Mutating a minibinder against a Bradyrhizobium DUF6197 protein

A loop tryptophan stood out in the binding site of this target, a DUF6197 family protein from Bradyrhizobium, alongside a run of acidic residues. The starting point was a helical minibinder of 68 residues. Every structure and every effect on binding described here was predicted by computer, and none was measured.

Target sequence: MLTSEVLTKARAIVADPATWTQGTLARDKDGTWVQFDSPTAVCYCAAGAIGKASGAVVKEDGDWDSEEYQRANDALAKACFKLAPTSSYVHINDGSIKLTDFPDLEPHDAILKVFDHAIKTAKFMETERV

Starting binder: QLSDEQASQFVQYSFARDAEDGRPPGFAAAYESIVARVEELGLSNPRVVRILARQRRKLDRLLREAAQ

Here is the predicted structure of the unmutated complex.
Amino acid sequence: MLTSEVLTKARAIVADPATWTQGTLARDKDGTWVQFDSPTAVCYCAAGAIGKASGAVVKEDGDWDSEEYQRANDALAKACFKLAPTSSYVHINDGSIKLTDFPDLEPHDAILKVFDHAIKTAKFMETERV
Amino acid sequence: QLSDEQASQFVQYSFARDAEDGRPPGFAAAYESIVARVEELGLSNPRVVRILARQRRKLDRLLREAAQ
Repeated sequence: MLTSEVLTKARAIVADPATWTQGTLARDKDGTWVQFDSPTAVCYCAAGAIGKASGAVVKEDGDWDSEEYQRANDALAKACFKLAPTSSYVHINDGSIKLTDFPDLEPHDAILKVFDHAIKTAKFMETERV
Repeated sequence: QLSDEQASQFVQYSFARDAEDGRPPGFAAAYESIVARVEELGLSNPRVVRILARQRRKLDRLLREAAQ
């Protein structure tokens, strides 16, 4: 999968407030913390959504070793740093840090804006390879 | 159910939130803060140890790359 395709799938997961969460990677239907690769997961934060969209698997040592995941994570972190004083889009997702030029956005709208910037950049980079 | 599992999930999310992979000095500060929090809260177990060891290797790699 292209980086833009992973990011687009992850954005679709978090765009619906019913499948978006804060404070953990993923939750089951009872709100209990689960891994994003758990078959019981029903909602995801931005990081969990990238994990899910990339098909990454959480290993025993807590690594989810995937090139698709790493490229998408790096792209979202770079977009975050262009829009905020941090590369941690998880802080944006959770509302603990605000976008520099959009400090009034609710966390859900803010994380979607970070995704939109990352997707646009990824698509531009992928087109430039022609 | 397992206390080890809950501790490992807490540590994994702390890194997902605080690691700042694109900023190695920020990752270094996050790593040390998370290690201190693990010690403070008594979260150490074999799974958490493996997570911390993996994250330390990533930190060392990022710092080497940044020194270029």

On the binder's first helix, Q9 and F10 rested against that tryptophan, target W33. Binder Y13 lay among target G23, T24, L25 and V90 and hydrogen-bonded to D94, while binder R17 and D18 met target S88, V90 and H91. From the third helix, R50 and R54 formed salt bridges with target E60 and D63. Each variant was built on the best design so far, called the baseline, and compared with it. All mutations were in the binder.

The binder bearing F10I/R50E was predicted to engage the target less tightly than the baseline. Isoleucine still touched target W33, as phenylalanine had. At position 50, however, the salt bridge to target E60 disappeared, and the new glutamate sat near the like charge of D61. Repulsion was a plausible cause, although the two mutations were not tested apart.

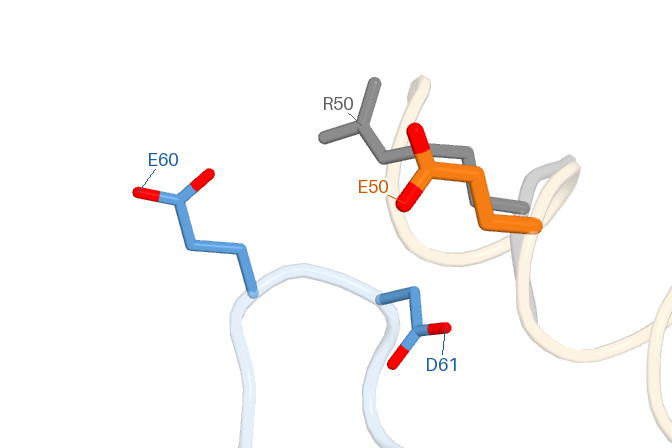
R50E beside target E60 and D61, with the old side chain in gray, the new one in orange and target residues in blue. In every panel, a dashed line is a polar contact in that particular model; the text counts only contacts that most of the models share.

E20S/R23D left modelled binding about where it was. Both loop residues had only grazed the target, E20 near T86, S87 and S88, and R23 near F81, P85 and T86. Serine kept a faint contact with S87, and aspartate made no lasting one. There was apparently little to lose here, and the baseline stayed.

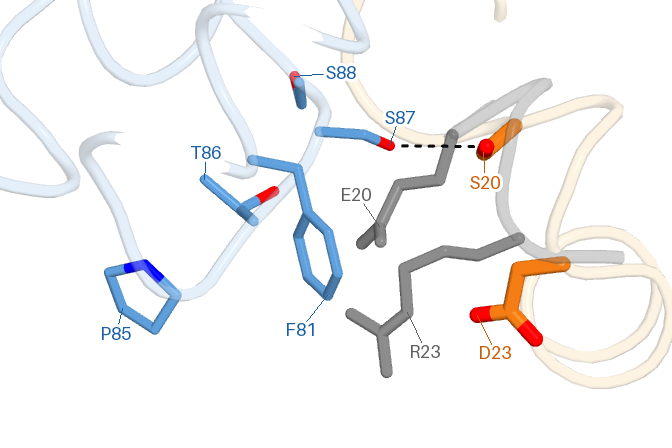
E20S and R23D with target F81, P85, T86, S87 and S88.

With Q12L, computed binding went up sharply. The glutamine had hydrogen-bonded to target Q35 and lain against G62. Leucine kept the G62 contact and also reached W64, whose aromatic ring suits a nonpolar neighbor. Meanwhile binder R47 picked up a hydrogen bond to Q35, so the design seemed to gain hydrophobic contact without leaving Q35 unpartnered. This variant became the baseline.

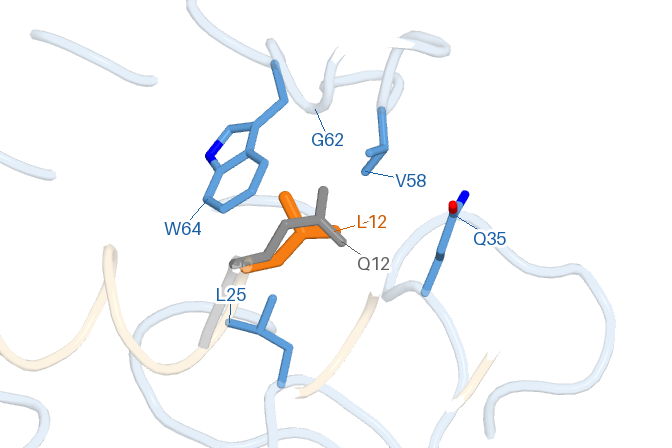
Q12L with target L25, Q35, V58, G62 and W64.

When L2M/R47Y was applied, the predicted interaction weakened greatly. Methionine lay against target W33 just as leucine had. R47, though, had touched target E60 and hydrogen-bonded to Q35 and the backbone of K59 and E60, whereas tyrosine merely brushed E60. A tyrosine cannot match arginine's charge or its spread of hydrogen-bond donors, making this the likelier source of the loss.

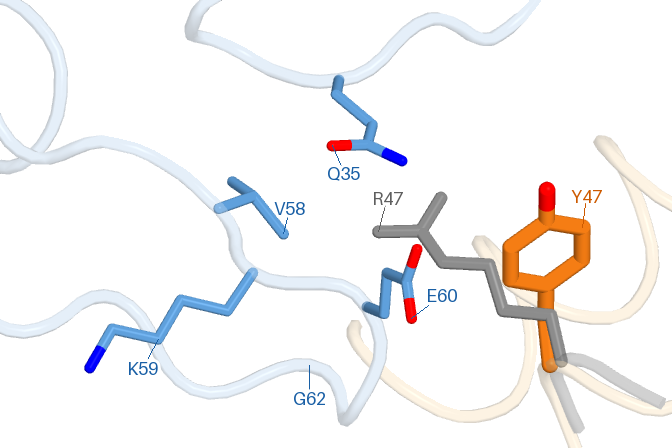
R47Y with target Q35, V58, K59, E60 and G62.

The A16E/K58A variant was expected to hold the target less tightly than the baseline. A16 had been in light contact with target L25 and V90, and glutamate reached farther, touching W64 and hydrogen-bonding to Y69. K58A gave up only a marginal contact with target D65. Binder F10 and Y13 gained contacts, while R47 no longer rested against target E60. A charge in mostly nonpolar surroundings may have cost more than the new contacts returned.

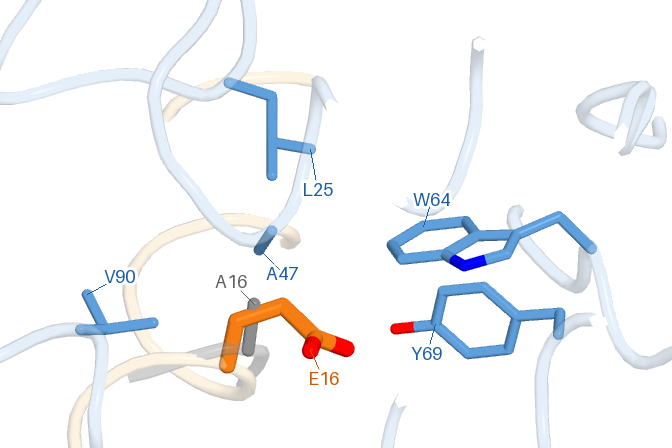
A16E with target L25, W64, Y69 and V90.

E5Y/R47L lowered predicted binding steeply. The variant could not be placed reliably on the target, so its contacts could not be read. E5 had only skimmed target W33, V34 and Q35, while R47 had made hydrogen bonds that a leucine side chain cannot. Suspicion again fell on the loss of arginine, though E5Y may have contributed.

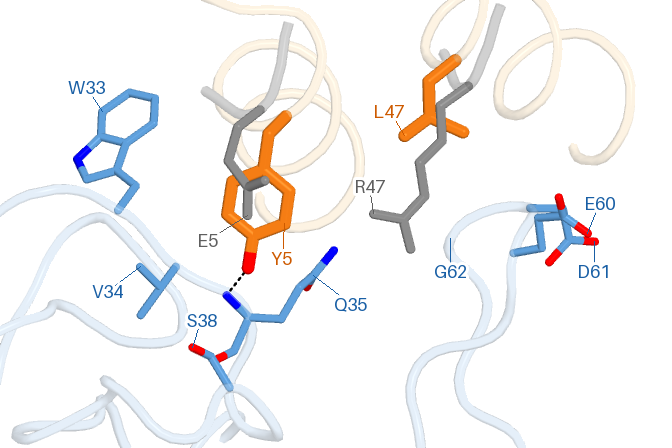
R47L and E5Y with target W33, V34, Q35, E60, D61 and G62.

For Q6E/G22E, modelled binding rose above the baseline. Glutamate at position 6 kept the glutamine's contact with target W33 and added T32, while loop position 22 had no stable contact before or after. Binder F10 regained a contact with W33 that had lapsed, and Y13 settled against target C45 and D94. The first helix may have seated better, but neither mutation could be credited alone. Both were carried forward.

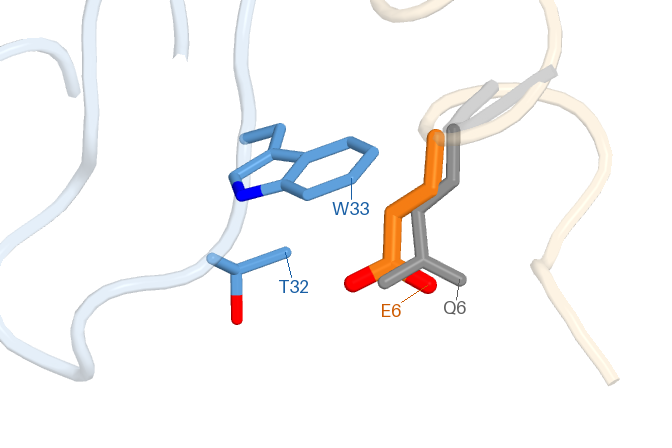
Q6E with target T32 and W33.

Once A19G/G26N was introduced, the computed interaction strengthened. Neither position 19, in a loop, nor position 26, in the second helix, made lasting contact with the target in either form, so the contacts did not explain the gain. Glycine permits backbone angles that alanine disfavors, and a change in the loop's shape was one possibility. This variant became the new baseline.

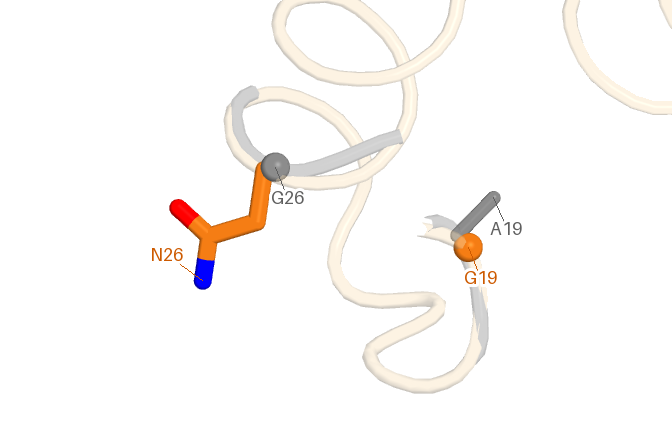
A19G and G26N, with no target residue close enough to be drawn.

Carrying E20Y/R47A, the binder was predicted to grip the target less firmly. In this baseline E20 hydrogen-bonded to target N73 and touched A77 and S87, despite the nearby like charge of D74. Tyrosine kept only S87. Alanine lost all of R47's interactions, which now included a salt bridge to target E60. Binder R50 gained a hydrogen bond to the E60 backbone and R57 a salt bridge to D61, perhaps explaining why this drop was milder than those of the earlier variants lacking R47.

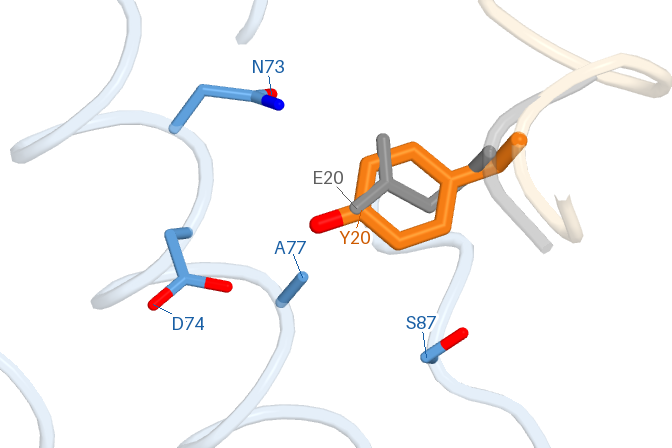
E20Y with target N73, D74, A77 and S87.

D18K on its own worsened predicted binding. Aspartate, at the end of the first helix, had hydrogen-bonded to target H91. The longer, positive lysine only grazed S88, and binder E20 lost its contact with target S87. The histidine appeared to favor a short hydrogen-bond acceptor opposite it.

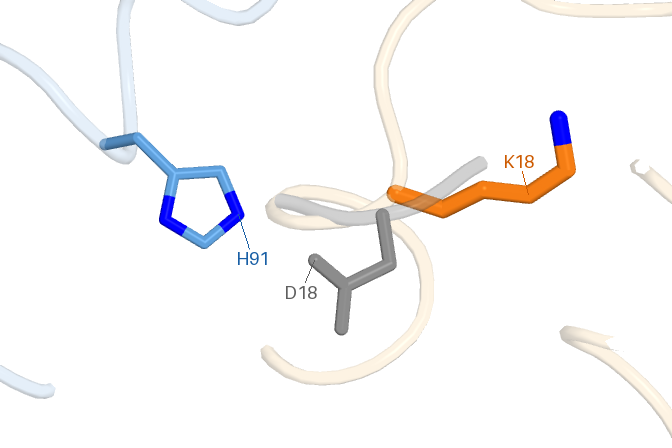
D18K with target H91.

A16G sent computed binding far below the baseline, and no dependable bound arrangement emerged. The alanine had made only light contact with target L25, S88 and V90, yet removing its methyl group was enough. Alanine favors a helix and glycine loosens one, so the mutation may have unsettled the stretch carrying Y13, R17 and D18, besides leaving a small gap.

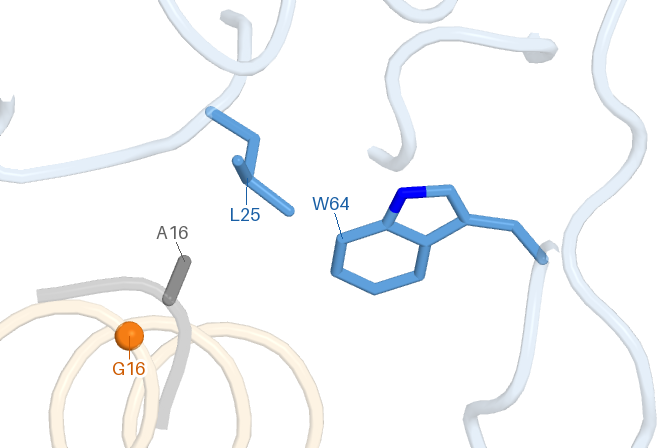
A16G with target L25 and W64.

When L2F/Y13Q was made, the expected interaction became much weaker, and the binder's position on the target was too uncertain to interpret. L2 had touched target W33. Y13 had nestled among target G23, T24, L25, C45, V90 and D94, with a hydrogen bond to D94. Glutamine can hydrogen-bond but lacks a broad ring to fill that space. Y13Q was thus the stronger suspect, though it was not isolated.

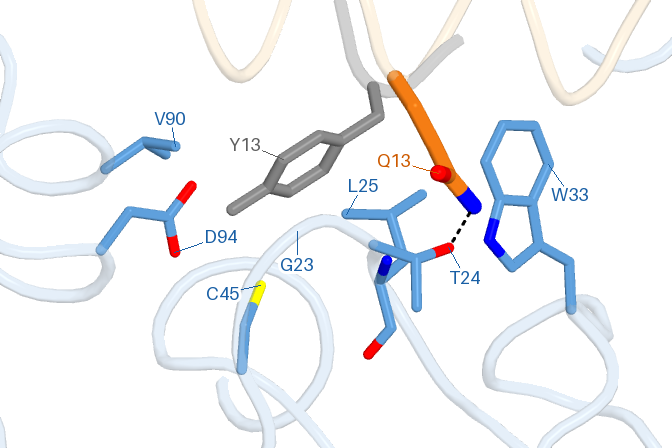
Y13Q with target G23, T24, L25, C45, V90 and D94.

The binder with N26V was predicted to engage the target about as tightly as the baseline. Neither side chain made stable contact with the target, and a new hydrogen bond from binder Y13 to the backbone of target G23 brought no clear benefit. Position 26 seemed to tolerate polar and nonpolar residues alike. N26 was retained.

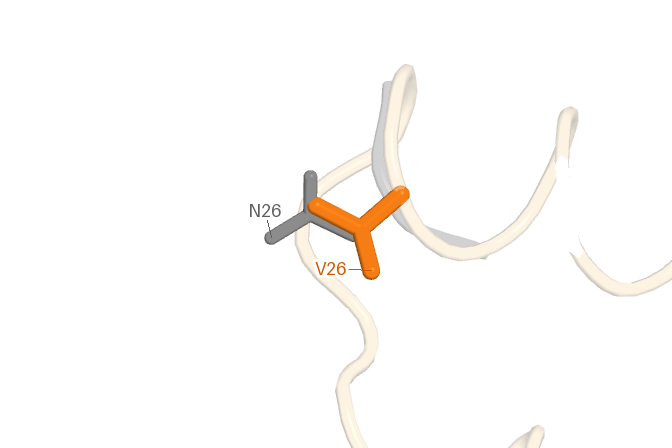
N26V, with no target residue near enough to be shown.

A16R cut modelled binding severely. Arginine reached beyond alanine's light contacts to hydrogen-bond with target N73, and binder E5 and Q9 gained contacts around target V34, Q35 and T24. But binder D18 lost its hydrogen bond to H91, R47 lost its bond to Q35, and E20 left S87. The long side chain probably shifted the binder. Together with the glutamate and glycine variants, this suggested that position 16 needed a residue both small and helix-friendly.

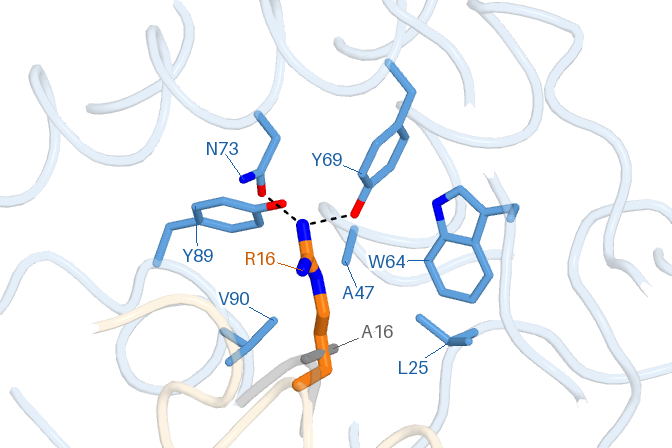
A16R with target L25, W64, Y69, N73 and V90.

With D18P, predicted binding fell a long way. Proline touched target A77, S88 and Y89 but could not hydrogen-bond to H91. The neighboring binder residue, R17, also lost its backbone hydrogen bond to S88 and its contact with H91. Like lysine, proline gave up the histidine bond, and its rigid ring may additionally have distorted the end of the helix.

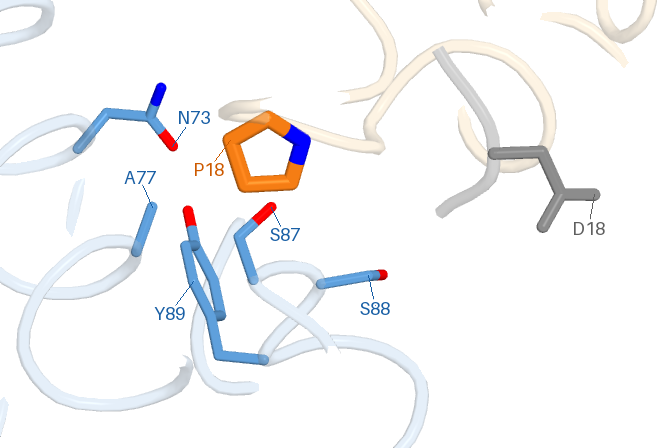
D18P with target N73, A77, S87, S88 and Y89, the old binder overlaid on the new pose.

When E5R/L12I was applied, the computed interaction weakened greatly. Arginine replaced E5's faint contacts with a hydrogen bond to the backbone of target W33. Isoleucine touched G62 and W64 as leucine had, and binder I51 also reached G62. These contacts did not account for the loss. Isoleucine branches closer to the backbone and may have fitted the helix less well, but the charge reversal at position 5 could equally have been responsible.

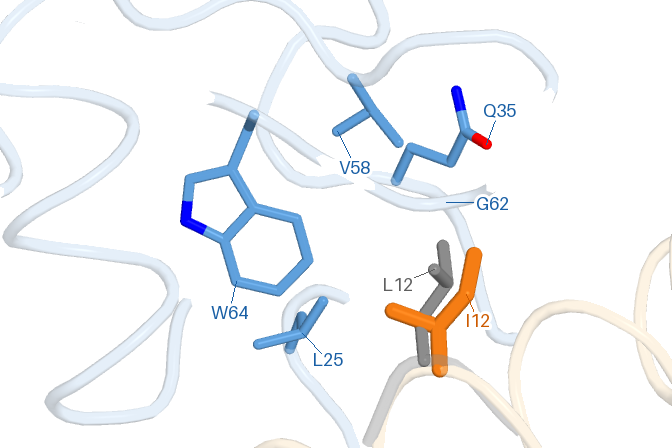
L12I with target L25, Q35, V58, G62 and W64.

The best design overall carried Q6E/Q12L/A19G/G22E/G26N. It was predicted to bind far better than the starting binder, and its interface was modelled with confidence.

Final binder: QLSDEEASQFVLYSFARDGEDERPPNFAAAYESIVARVEELGLSNPRVVRILARQRRKLDRLLREAAQ

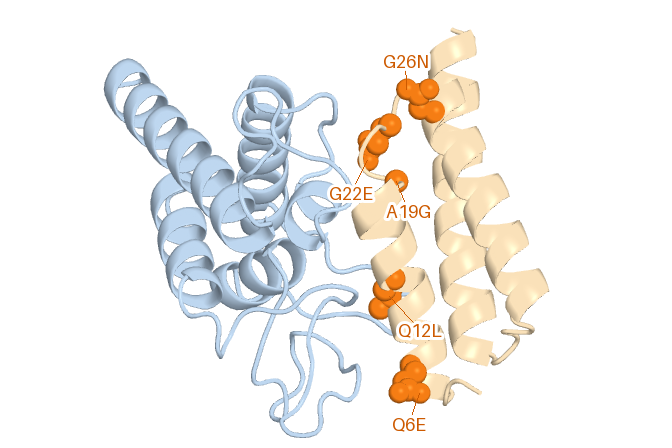
The final complex, with the target in pale blue, the binder in pale orange and side chains that differ from the start as orange spheres.

Against this target, the predictions favored a first helix with leucine at position 12 against target G62 and W64, the clearest single gain, and tyrosine at 13 lying between L25 and V90 and bonding to D94. They favored alanine at 16, and a short acceptor, aspartate, at 18 facing target H91, with R17 beside it bonding through its backbone to S88. Binder L2, E6 and Q9 covered target W33. On the third helix, arginines at 47, 50 and 54 complemented the acidic target loop of E60, D61 and D63, with R47 also bonding to Q35. Glycine at 19 and glutamate at 22 came with predicted gains, though only in paired mutations and without direct contacts.

The predictions argued against glycine or long charged residues at 16, and against lysine or proline at 18. With less certainty, because other mutations came along, they disfavored replacing R47 or Y13, placing an acid at 50, and using isoleucine at 12. Extra contacts alone were a poor guide, since several variants gained new ones and were still predicted to bind more weakly.